Fitting a helical minibinder to a HEAT repeat protein

A protein surface that mixes hydrocarbon with charge poses an awkward chemical problem. Its nonpolar side chains gain from being covered, while its charged groups resist losing their water unless they find a partner. The site considered here, on a HEAT repeat protein from Promicromonospora, is such a surface: it is mostly helical, with leucine, isoleucine, valine and methionine set among arginine, lysine and aspartate.

The target sequence, possibly one domain of the protein, is MSETWGLIDRHETVERIQGGDPIVATRSLLTLTHAETDVSWLEEFLVRLAVEHRCRNVRELAVTCIGHSARINGRVSNDAVYRSLRRFLVDDRLTARALNALSDIDAFTGRHWTSAEWILLQLSAMRVRLKHGDLWFWRS

The starting binder is LKEKLRRLREALEKEKDSAEGMILAIARFLLSLSDEEEEELVKSEAFKRFDESPGKVVESIRELLQRVKEEEAAL

Backbone model:
């Protein structure tokens, strides 16, 4: 069992994720995502991390890991995950990660992009372009 | 759904001179929907344009405002 994925202590791994070292936290989060078997619990934990963790890199990785979980397990267990990903789509710091996670879900599960999610993505892309002045045809 | 559409129309009219304001109003509206309301909305002609023409988003927002007015009046 030199491979660490199947031999983790959830409690210790969560403590490392919540600790003060971002490098340890990101490595431990990847470990947790690959090794945790309670998919529903993992999904809830990842959503909380994406909102609450003090380190931006850990928050961003948590969103990415929602997509990893869907790829690994072939499903999303909690429907609440989709509502959270939709919120992340319109958060300009998390848009790219949420796009990737929804794309993983679309590719590896039976659940596909909804029209609302496509519209939210387009709105988020427009907002970014407006902040960079790229929407030259929009006149006030 | 009717009340949420009314709030969307009011927000869009208030923010019609601010592209970011209109974008955020639409995003808040979409985020507020239940699963049943979303299923009803995606059948709506007003929102169909966004699926078909992603490169025309600004024009689609203006068209959306007009169609929301029309749907609200029909309710």
């Amino acid at each position: 069992m030199s491979e660490t994925w199947g031999l983790i202590d959830r409690h210790e791994t969560v403590e490392r994720i919540q600790g003060g070292d971002p490098i340890v936290a990101t490595r431990s989060l990847l470990t947790l995502t690959h090794a945790e078997t309670d998919v529903s619990w993992l999904e809830e934990f990842l959503v909380r991390l994406a909102v609450e963790h003090r380190c931006r890199n850990v928050r961003e990785l948590a969103v990415t890991c929602i997509g990893h979980s869907a790829r690994i397990n072939g499903r999303v267990s909690n429907d609440a995950v989709y509502r959270s990903l939709r919120r992340f789509l319109v958060d300009d710091r998390l848009t790219a990660r949420a796009l990737n996670a929804l794309s993983d879900i679309d590719a590896f599960t039976g659940r596909h992009w909804t029209s609302a999610e496509w519209i939210l993505l387009q709105l988020s892309a427009m907002r970014v372009r407006l902040k960079h002045g790229d929407l030259w045809f929009w006149r006030s | 759904l009717k009340e949420k559409l009314r709030r969307l129309r009011e927000a869009l009219e208030k923010e019609k001179d601010s592209a970011e304001g209109m974008i955020l109003a639409i995003a808040r509206f979409l985020l507020s929907l239940s699963d049943e309301e979303e299923e009803e909305l995606v059948k709506s002609e007003a929102f169909k344009r966004f699926d078909e023409s992603p490169g025309k988003v600004v024009e689609s927002i203006r068209e959306l405002l007009q169609r929301v007015k029309e749907e609200e009046a029909a309710l």

Every structure and verdict on binding here is computed, not measured. The binder has 75 residues, and every residue numbered above that belongs to the target. Each step mutates the current lead, the best design so far. At the outset this is the starting binder, which cannot be placed reliably on the target.

The first step is I23M, in the binder's first helix, where the isoleucine has no dependable contacts to describe. The mutation is predicted to be unfavorable for binding. Trading a branched nonpolar side chain for a flexible one still yields no trustworthy complex, so contacts cannot explain the decline. The starting binder remains the current lead.

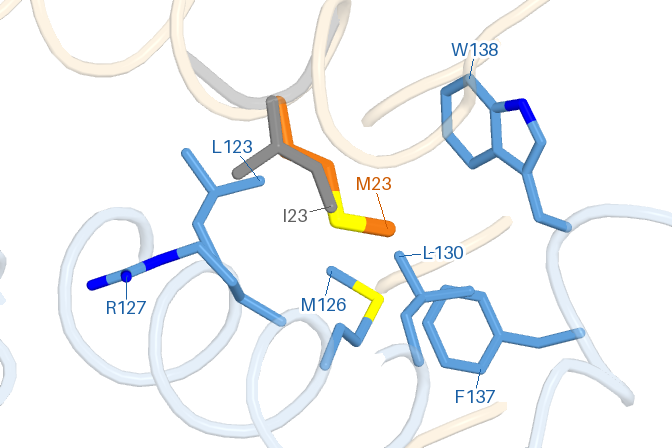
I23M is shown near target L123, M126, R127 and L130, with the old side chain gray, the new one orange and the target's residues blue. Only one of the repeated predictions is pictured each time, with dashes for its possible hydrogen bonds; some don't hold up in repeat predictions, and the text doesn't count them.

The next step, A46I/D51Y/P54F, changes the third helix of the same unplaced binder. Against the current lead, it is predicted to make a far better binder, and it is carried forward. A defined complex appears, with Y51 lying against target S115, W118 and I119, and F54 against W118, I119, Q122, L123 and M126. I46 makes no lasting contact. Aromatic rings plausibly cover this largely nonpolar patch better than a carboxylate and a proline can, and losing the proline may also steady the helix, but the individual contributions are not separated.

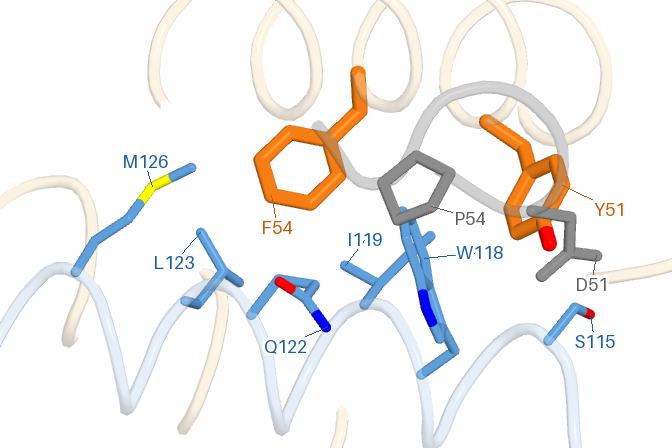
P54F and D51Y are shown with target W118, I119, L123 and M126, the old binder overlaid on the new pose.

In I23A/S60A/R62N, the outgoing I23 rests against target L123 and R127, while S60 and R62 in the third helix have no consistent partners. After these mutations the binder is expected to hold the target more tightly, and it becomes the current lead. A23 keeps the R127 contact, A60 stays uninvolved, and N62 grazes R129 and L130. The binder shifts, bringing K16 and E20 against L130, with K16 hydrogen bonded to its backbone. In exchange, the D35 salt bridge to R83, the E38 hydrogen bond to T114 and the close fit of L30 against I119 are lost. A smaller residue 23 may let the first helix settle differently, and removing an arginine may ease the approach to a basic surface.

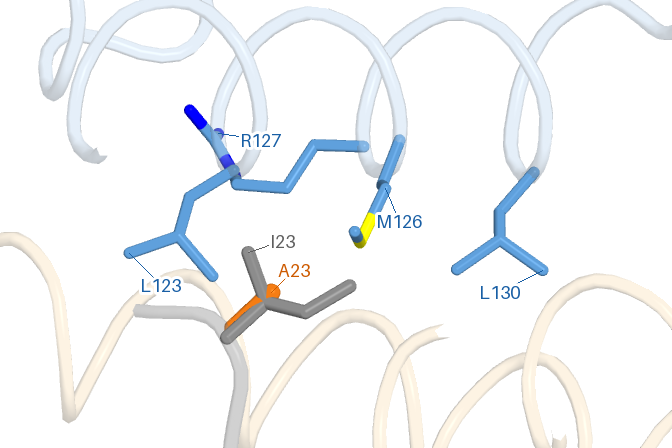
I23A is shown with target L123, M126, R127 and L130.

Q66N shortens a third-helix amide that has no regular contact with the target. Given this mutation, the binder will likely bind no differently. N66 only brushes G133 and W136, apparently too lightly to matter, and the glutamine is kept.

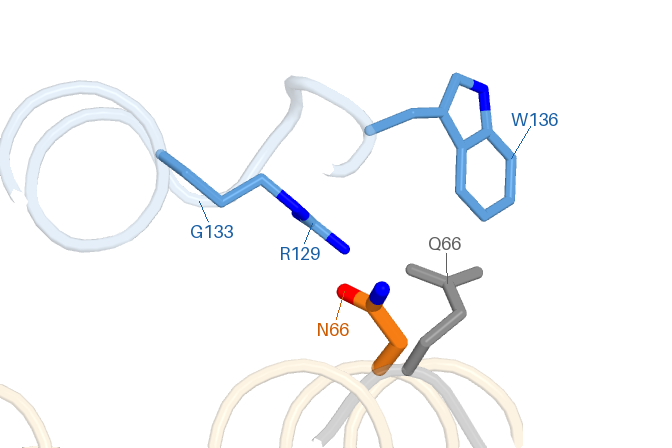
Q66N is shown with target R129, G133 and W136.

D35Q/V42I/V58F involves the second and third helices. D35 now forms a salt bridge with target R86, V42 sits against S115, A116 and I119, and V58 meets M126 and L130. The combination is predicted to be strongly unfavorable for binding and is discarded. No credible complex remains. Enlarging valines that already fit could crowd the interface, and glutamine cannot replace the charge of D35, though the blame cannot be divided.

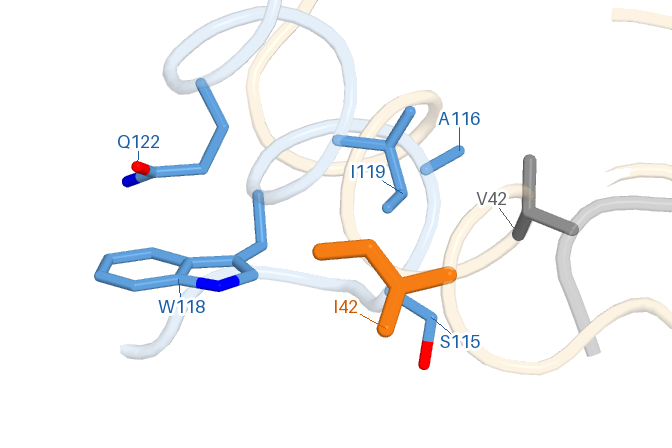
V42I is shown with target S115, A116 and I119, the variant overlaid on the earlier pose.

E20M/R28E/L31S alters the first helix. E20 lies along target R127 and L130 and pairs with the charge of R127, though it is also near the like-charged D92. R28 touches V90 and hydrogen bonds to its backbone, and L31 nestles among R86, V90 and L120. Against the current lead, the variant is predicted to be a far poorer binder, and it is dropped. It has no reliable placement, perhaps because it gives up a salt bridge, a hydrogen bond donor and a nonpolar anchor together.

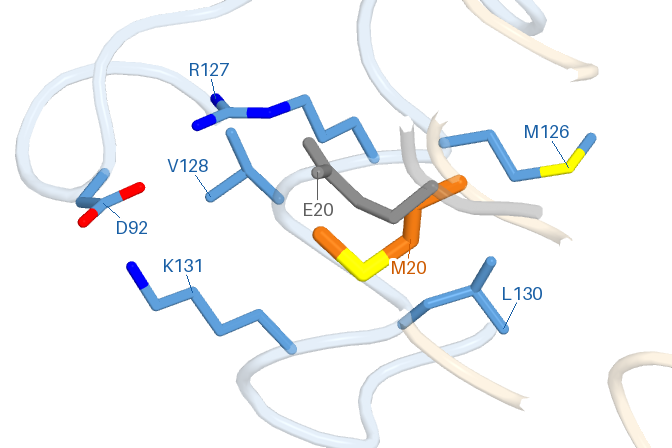
E20M is shown with target D92, R127, L130 and K131.

G55S adds a side chain where the third helix just skims target M126. After this mutation the binder is expected to hold on more loosely, so the glycine stays. S55 meets W118 and the binder moves. L30 closes on I119, F47 meets S115 and E38 regains its hydrogen bond to T114, but the hydrogen bonds from K16 and R28 to the target backbone disappear. Even a small side chain here seems to favor a less satisfactory alignment.

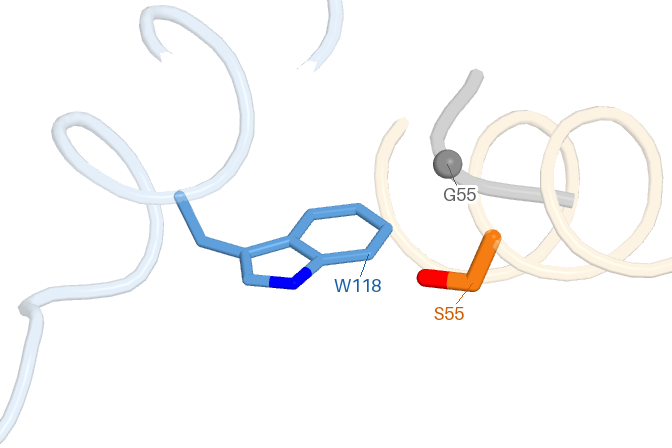
G55S is shown with target W118, the old binder overlaid on the new pose.

In A23I/N62I/L65Y, A23 starts against target R127, N62 at the fringe of R129 and L130, and L65 without a steady partner. With these mutations the binder will likely bind much worse, and they are not kept. The complex becomes indeterminate. Added bulk may be responsible, but isoleucine at 23 was compatible with an earlier complex, so it cannot simply be declared too large.

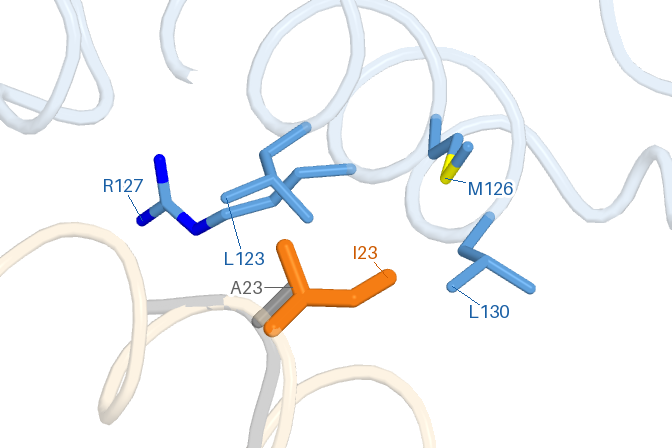
A23I is shown with target L123, M126, R127 and L130.

L30Y replaces a first-helix leucine in light contact with target I119 and L123. It is predicted to be highly unfavorable for binding, and the leucine stays. This mutation alone leaves the binder without a convincing placement. The space probably cannot take a rigid ring tipped with a hydroxyl, which suggests that a light contact need not mean spare room.

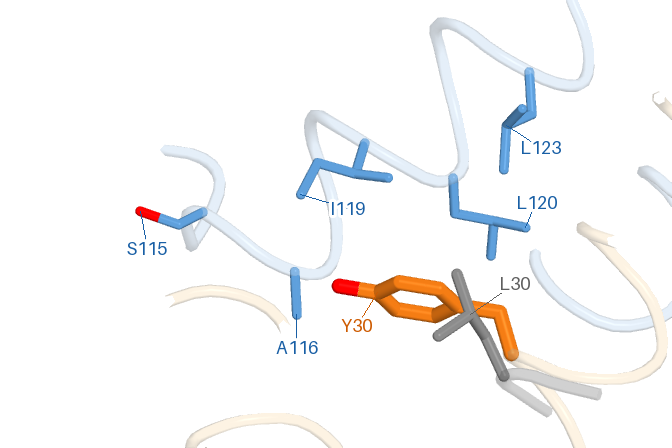
L30Y is shown with target I119, L120 and L123.

A19F/E20W/L24D acts on the first helix, where A19 grazes target L130, E20 forms its salt bridge with R127, and L24 leans on V90 and R127. Against the current lead, it is predicted to give a poorer binder and is set aside. W20 spreads over M126, R127 and L130, but F19 merely brushes M126 and D24 has no persistent contact. The binder shifts much as with G55S, parting K16 from L130 and A23 from R127. The new rings apparently fail to repay the lost leucine contacts and the displacement.

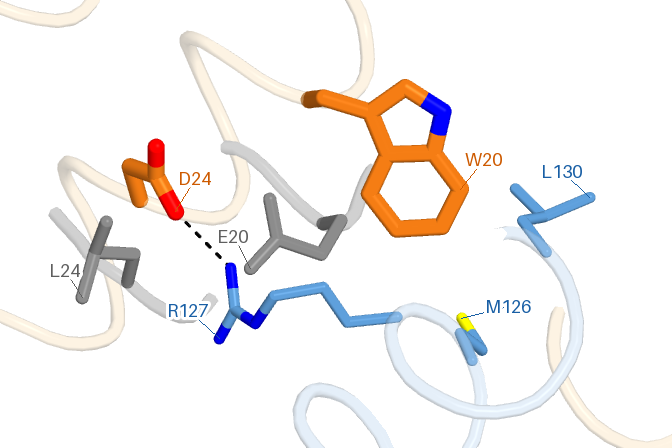
E20W and L24D are shown with target M126, R127 and L130, the old binder overlaid on the new pose.

E38A trims a second-helix glutamate that rests against target A116. After this mutation the binder is expected to hold the target far more tightly, and it becomes the current lead. A38 hardly reaches A116, while the neighboring E39 gains contact with T114. These modest changes do not fully explain so large a gain. One possibility is that alanine avoids the cost of confining a carboxylate beside a nonpolar surface and lets the helix seat better.

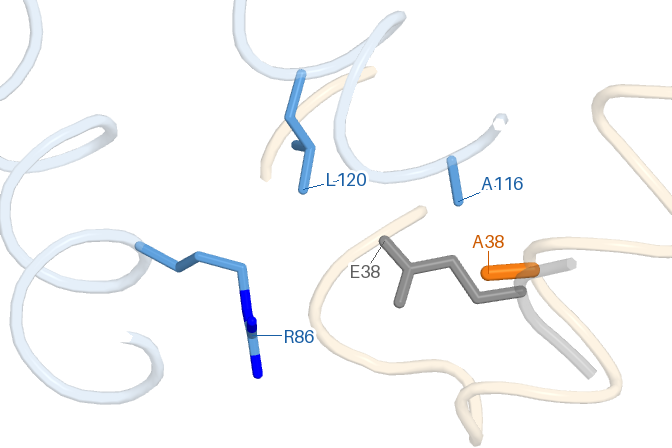
E38A is shown with target R86, A116 and L120.

In R28G/L30Y/K43Y, R28 begins hydrogen bonded to the backbone of target V90, L30 now fits against I119 and L120, and K43 in the second helix touches S115. So mutated, the binder will likely bind far worse, and the current lead stands. No dependable complex is found. L30Y did this alone before and may be sufficient here, although glycine also removes the hydrogen bond and could weaken the helix.

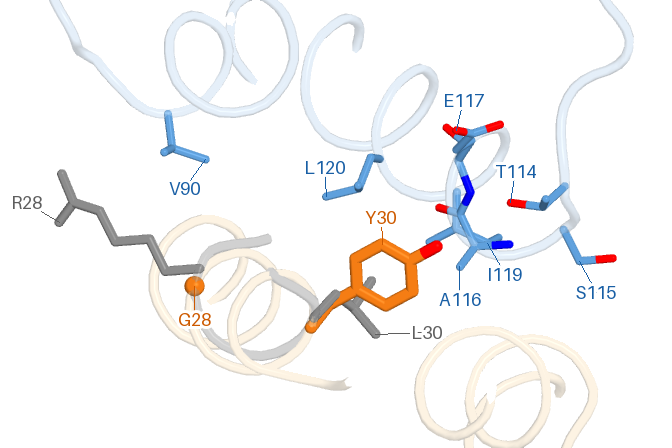
L30Y and R28G are shown with target V90, I119 and L120, the variant overlaid on the earlier pose.

E20V/K43Y/N62Y replaces the glutamate paired with target R127, the lysine beside S115 and the asparagine near R129 and L130. The set is predicted to be neutral for binding and is not adopted. V20 contacts L130 and K131, Y43 hydrogen bonds to S115, and Y62 lies against R129. Either the salt bridge contributes little, or these new contacts make up for it.

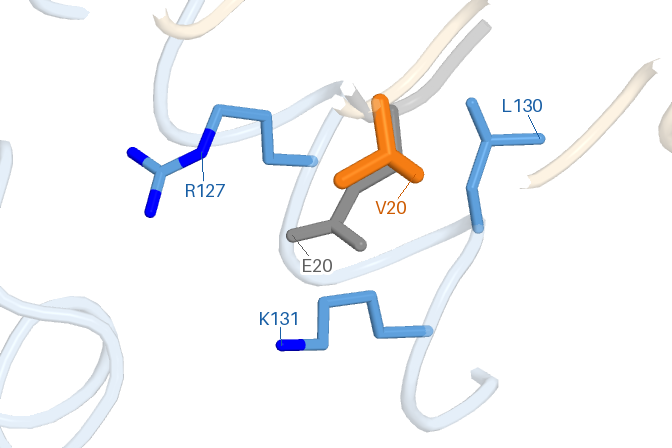
E20V is shown with target R127, L130 and K131.

E20Q/A23L/L31E changes the first-helix residues that meet target R127, along with the leucine among R86, V90 and L120. Against the current lead, it is predicted to leave a much poorer binder, and it is rejected. Q20 hydrogen bonds to the R127 backbone, L23 reaches M126, and K16 and E39 gain hydrogen bonds to K131 and S115. However, E31 retains only L120, and both L24 and R28 lose V90. A charge in place of L31 plausibly pries this end of the helix away, though that mutation is not tested alone.

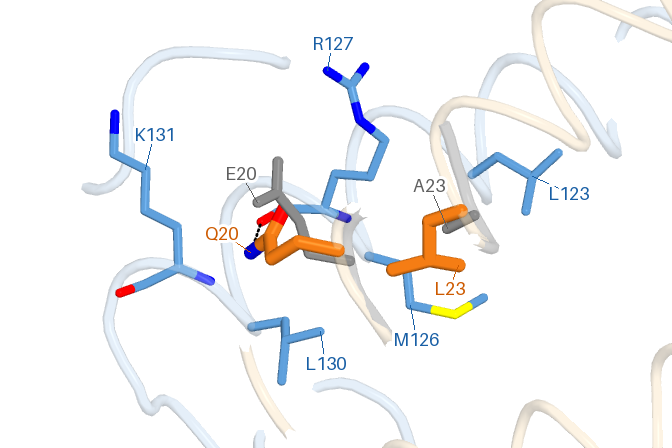
E20Q and A23L are shown with target M126, R127, L130 and K131, the old binder overlaid on the new pose.

E20L/A23L/Q66K again replaces E20 and A23 beside target R127, together with Q66, which now skims D134. After these mutations the binder is expected to hold on about as tightly as the current lead, which is retained. L20 covers R127, L130 and K131, L23 touches M126 and R127, and K66 remains marginal. F54 loses L123 and M126, so gains on one helix may be cancelled on another. The tolerance of L23 here strengthens the suspicion against L31E.

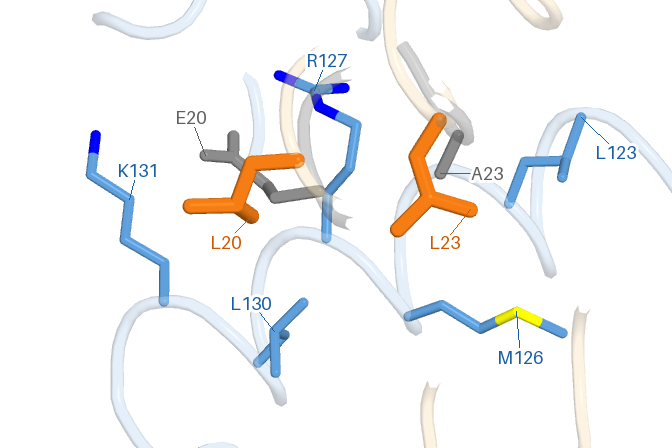
E20L and A23L are shown with target M126, R127, L130 and K131.

In E20D/L24Q/N62Y, the outgoing E20 pairs with target R127, L24 contacts V90 and R127, and N62 brushes R129 and L130. With these mutations the binder will likely bind much as before, and they are not carried forward. D20 preserves the salt bridge, Q24 hydrogen bonds to D92 and the V90 backbone, and Y62 lies along R129 and G133 while hydrogen bonding to D134. These bonds probably do little more than replace bonds to water.

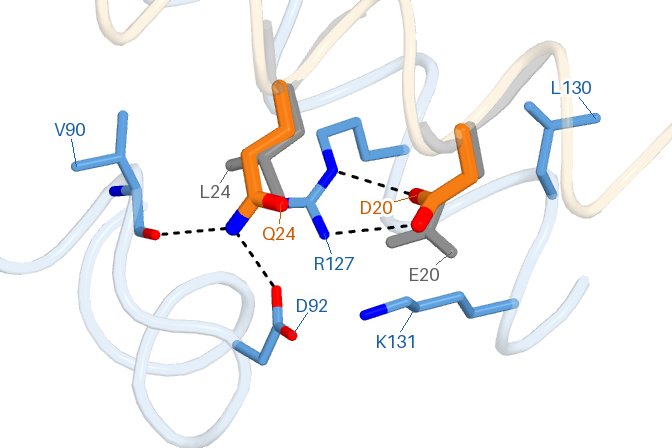
E20D and L24Q are shown with target V90, D92, R127 and K131.

A23I/F54P/N62Q replaces the alanine at target R127, the ring against L123 and M126, and the asparagine bordering R129 and L130. It is predicted to be strongly unfavorable for binding and is discarded. The binder again lacks a reliable placement. Restoring proline removes an aromatic contact and may distort the third helix, a plausible cause that the accompanying mutations leave unproven.

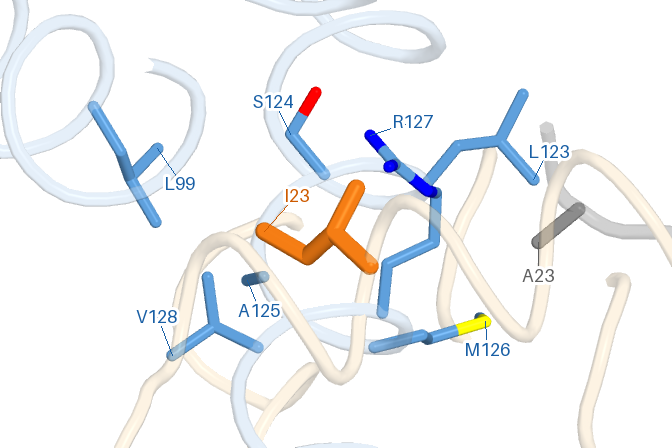
A23I is shown with target L123, M126 and R127, the variant overlaid on the earlier pose.

The best design overall carries I23A/E38A/A46I/D51Y/P54F/S60A/R62N. It forms a confidently modeled interface and is predicted to bind far better than the starting binder.

Its sequence is LKEKLRRLREALEKEKDSAEGMALAIARFLLSLSDEEAEELVKSEIFKRFYESFGKVVEAINELLQRVKEEEAAL

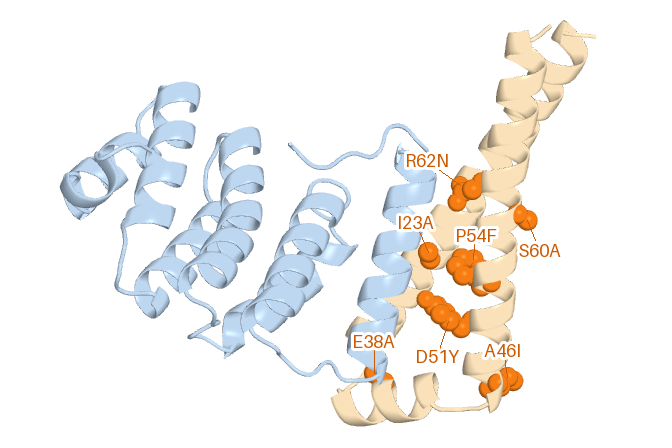
The final complex is shown with the target pale blue, the binder pale orange and the side chains that differ from the start as orange spheres.

The predictions favor a closely fitted nonpolar cover over target I119, L120, L123, M126 and L130. On the binder, aromatic Y51 and F54 lie over L123 and M126, with F47 at I119 and aliphatic I26, L30, V42 and V58 completing the surface. L31 extends it to V90. Around this core, K16 and R28 donate hydrogen bonds to the target backbone at L130 and V90, and E39 accepts them around T114 to A116. Alanine is clearly preferred to glutamate at 38, and glycine to serine at 55. Alanine also serves at 23, although leucine can be accommodated.

Binder positions 20, 43, 62 and 66 appear permissive, as does 24 if given glutamine, but the extra contacts tried there bring no predicted gain. The clearest thing to avoid is tyrosine at 30. With less certainty, since they are tested only in combination, the predictions also disfavor a polar or charged residue at 31, proline at 54, loss of the arginine at 28 and added bulk at 42 and 58.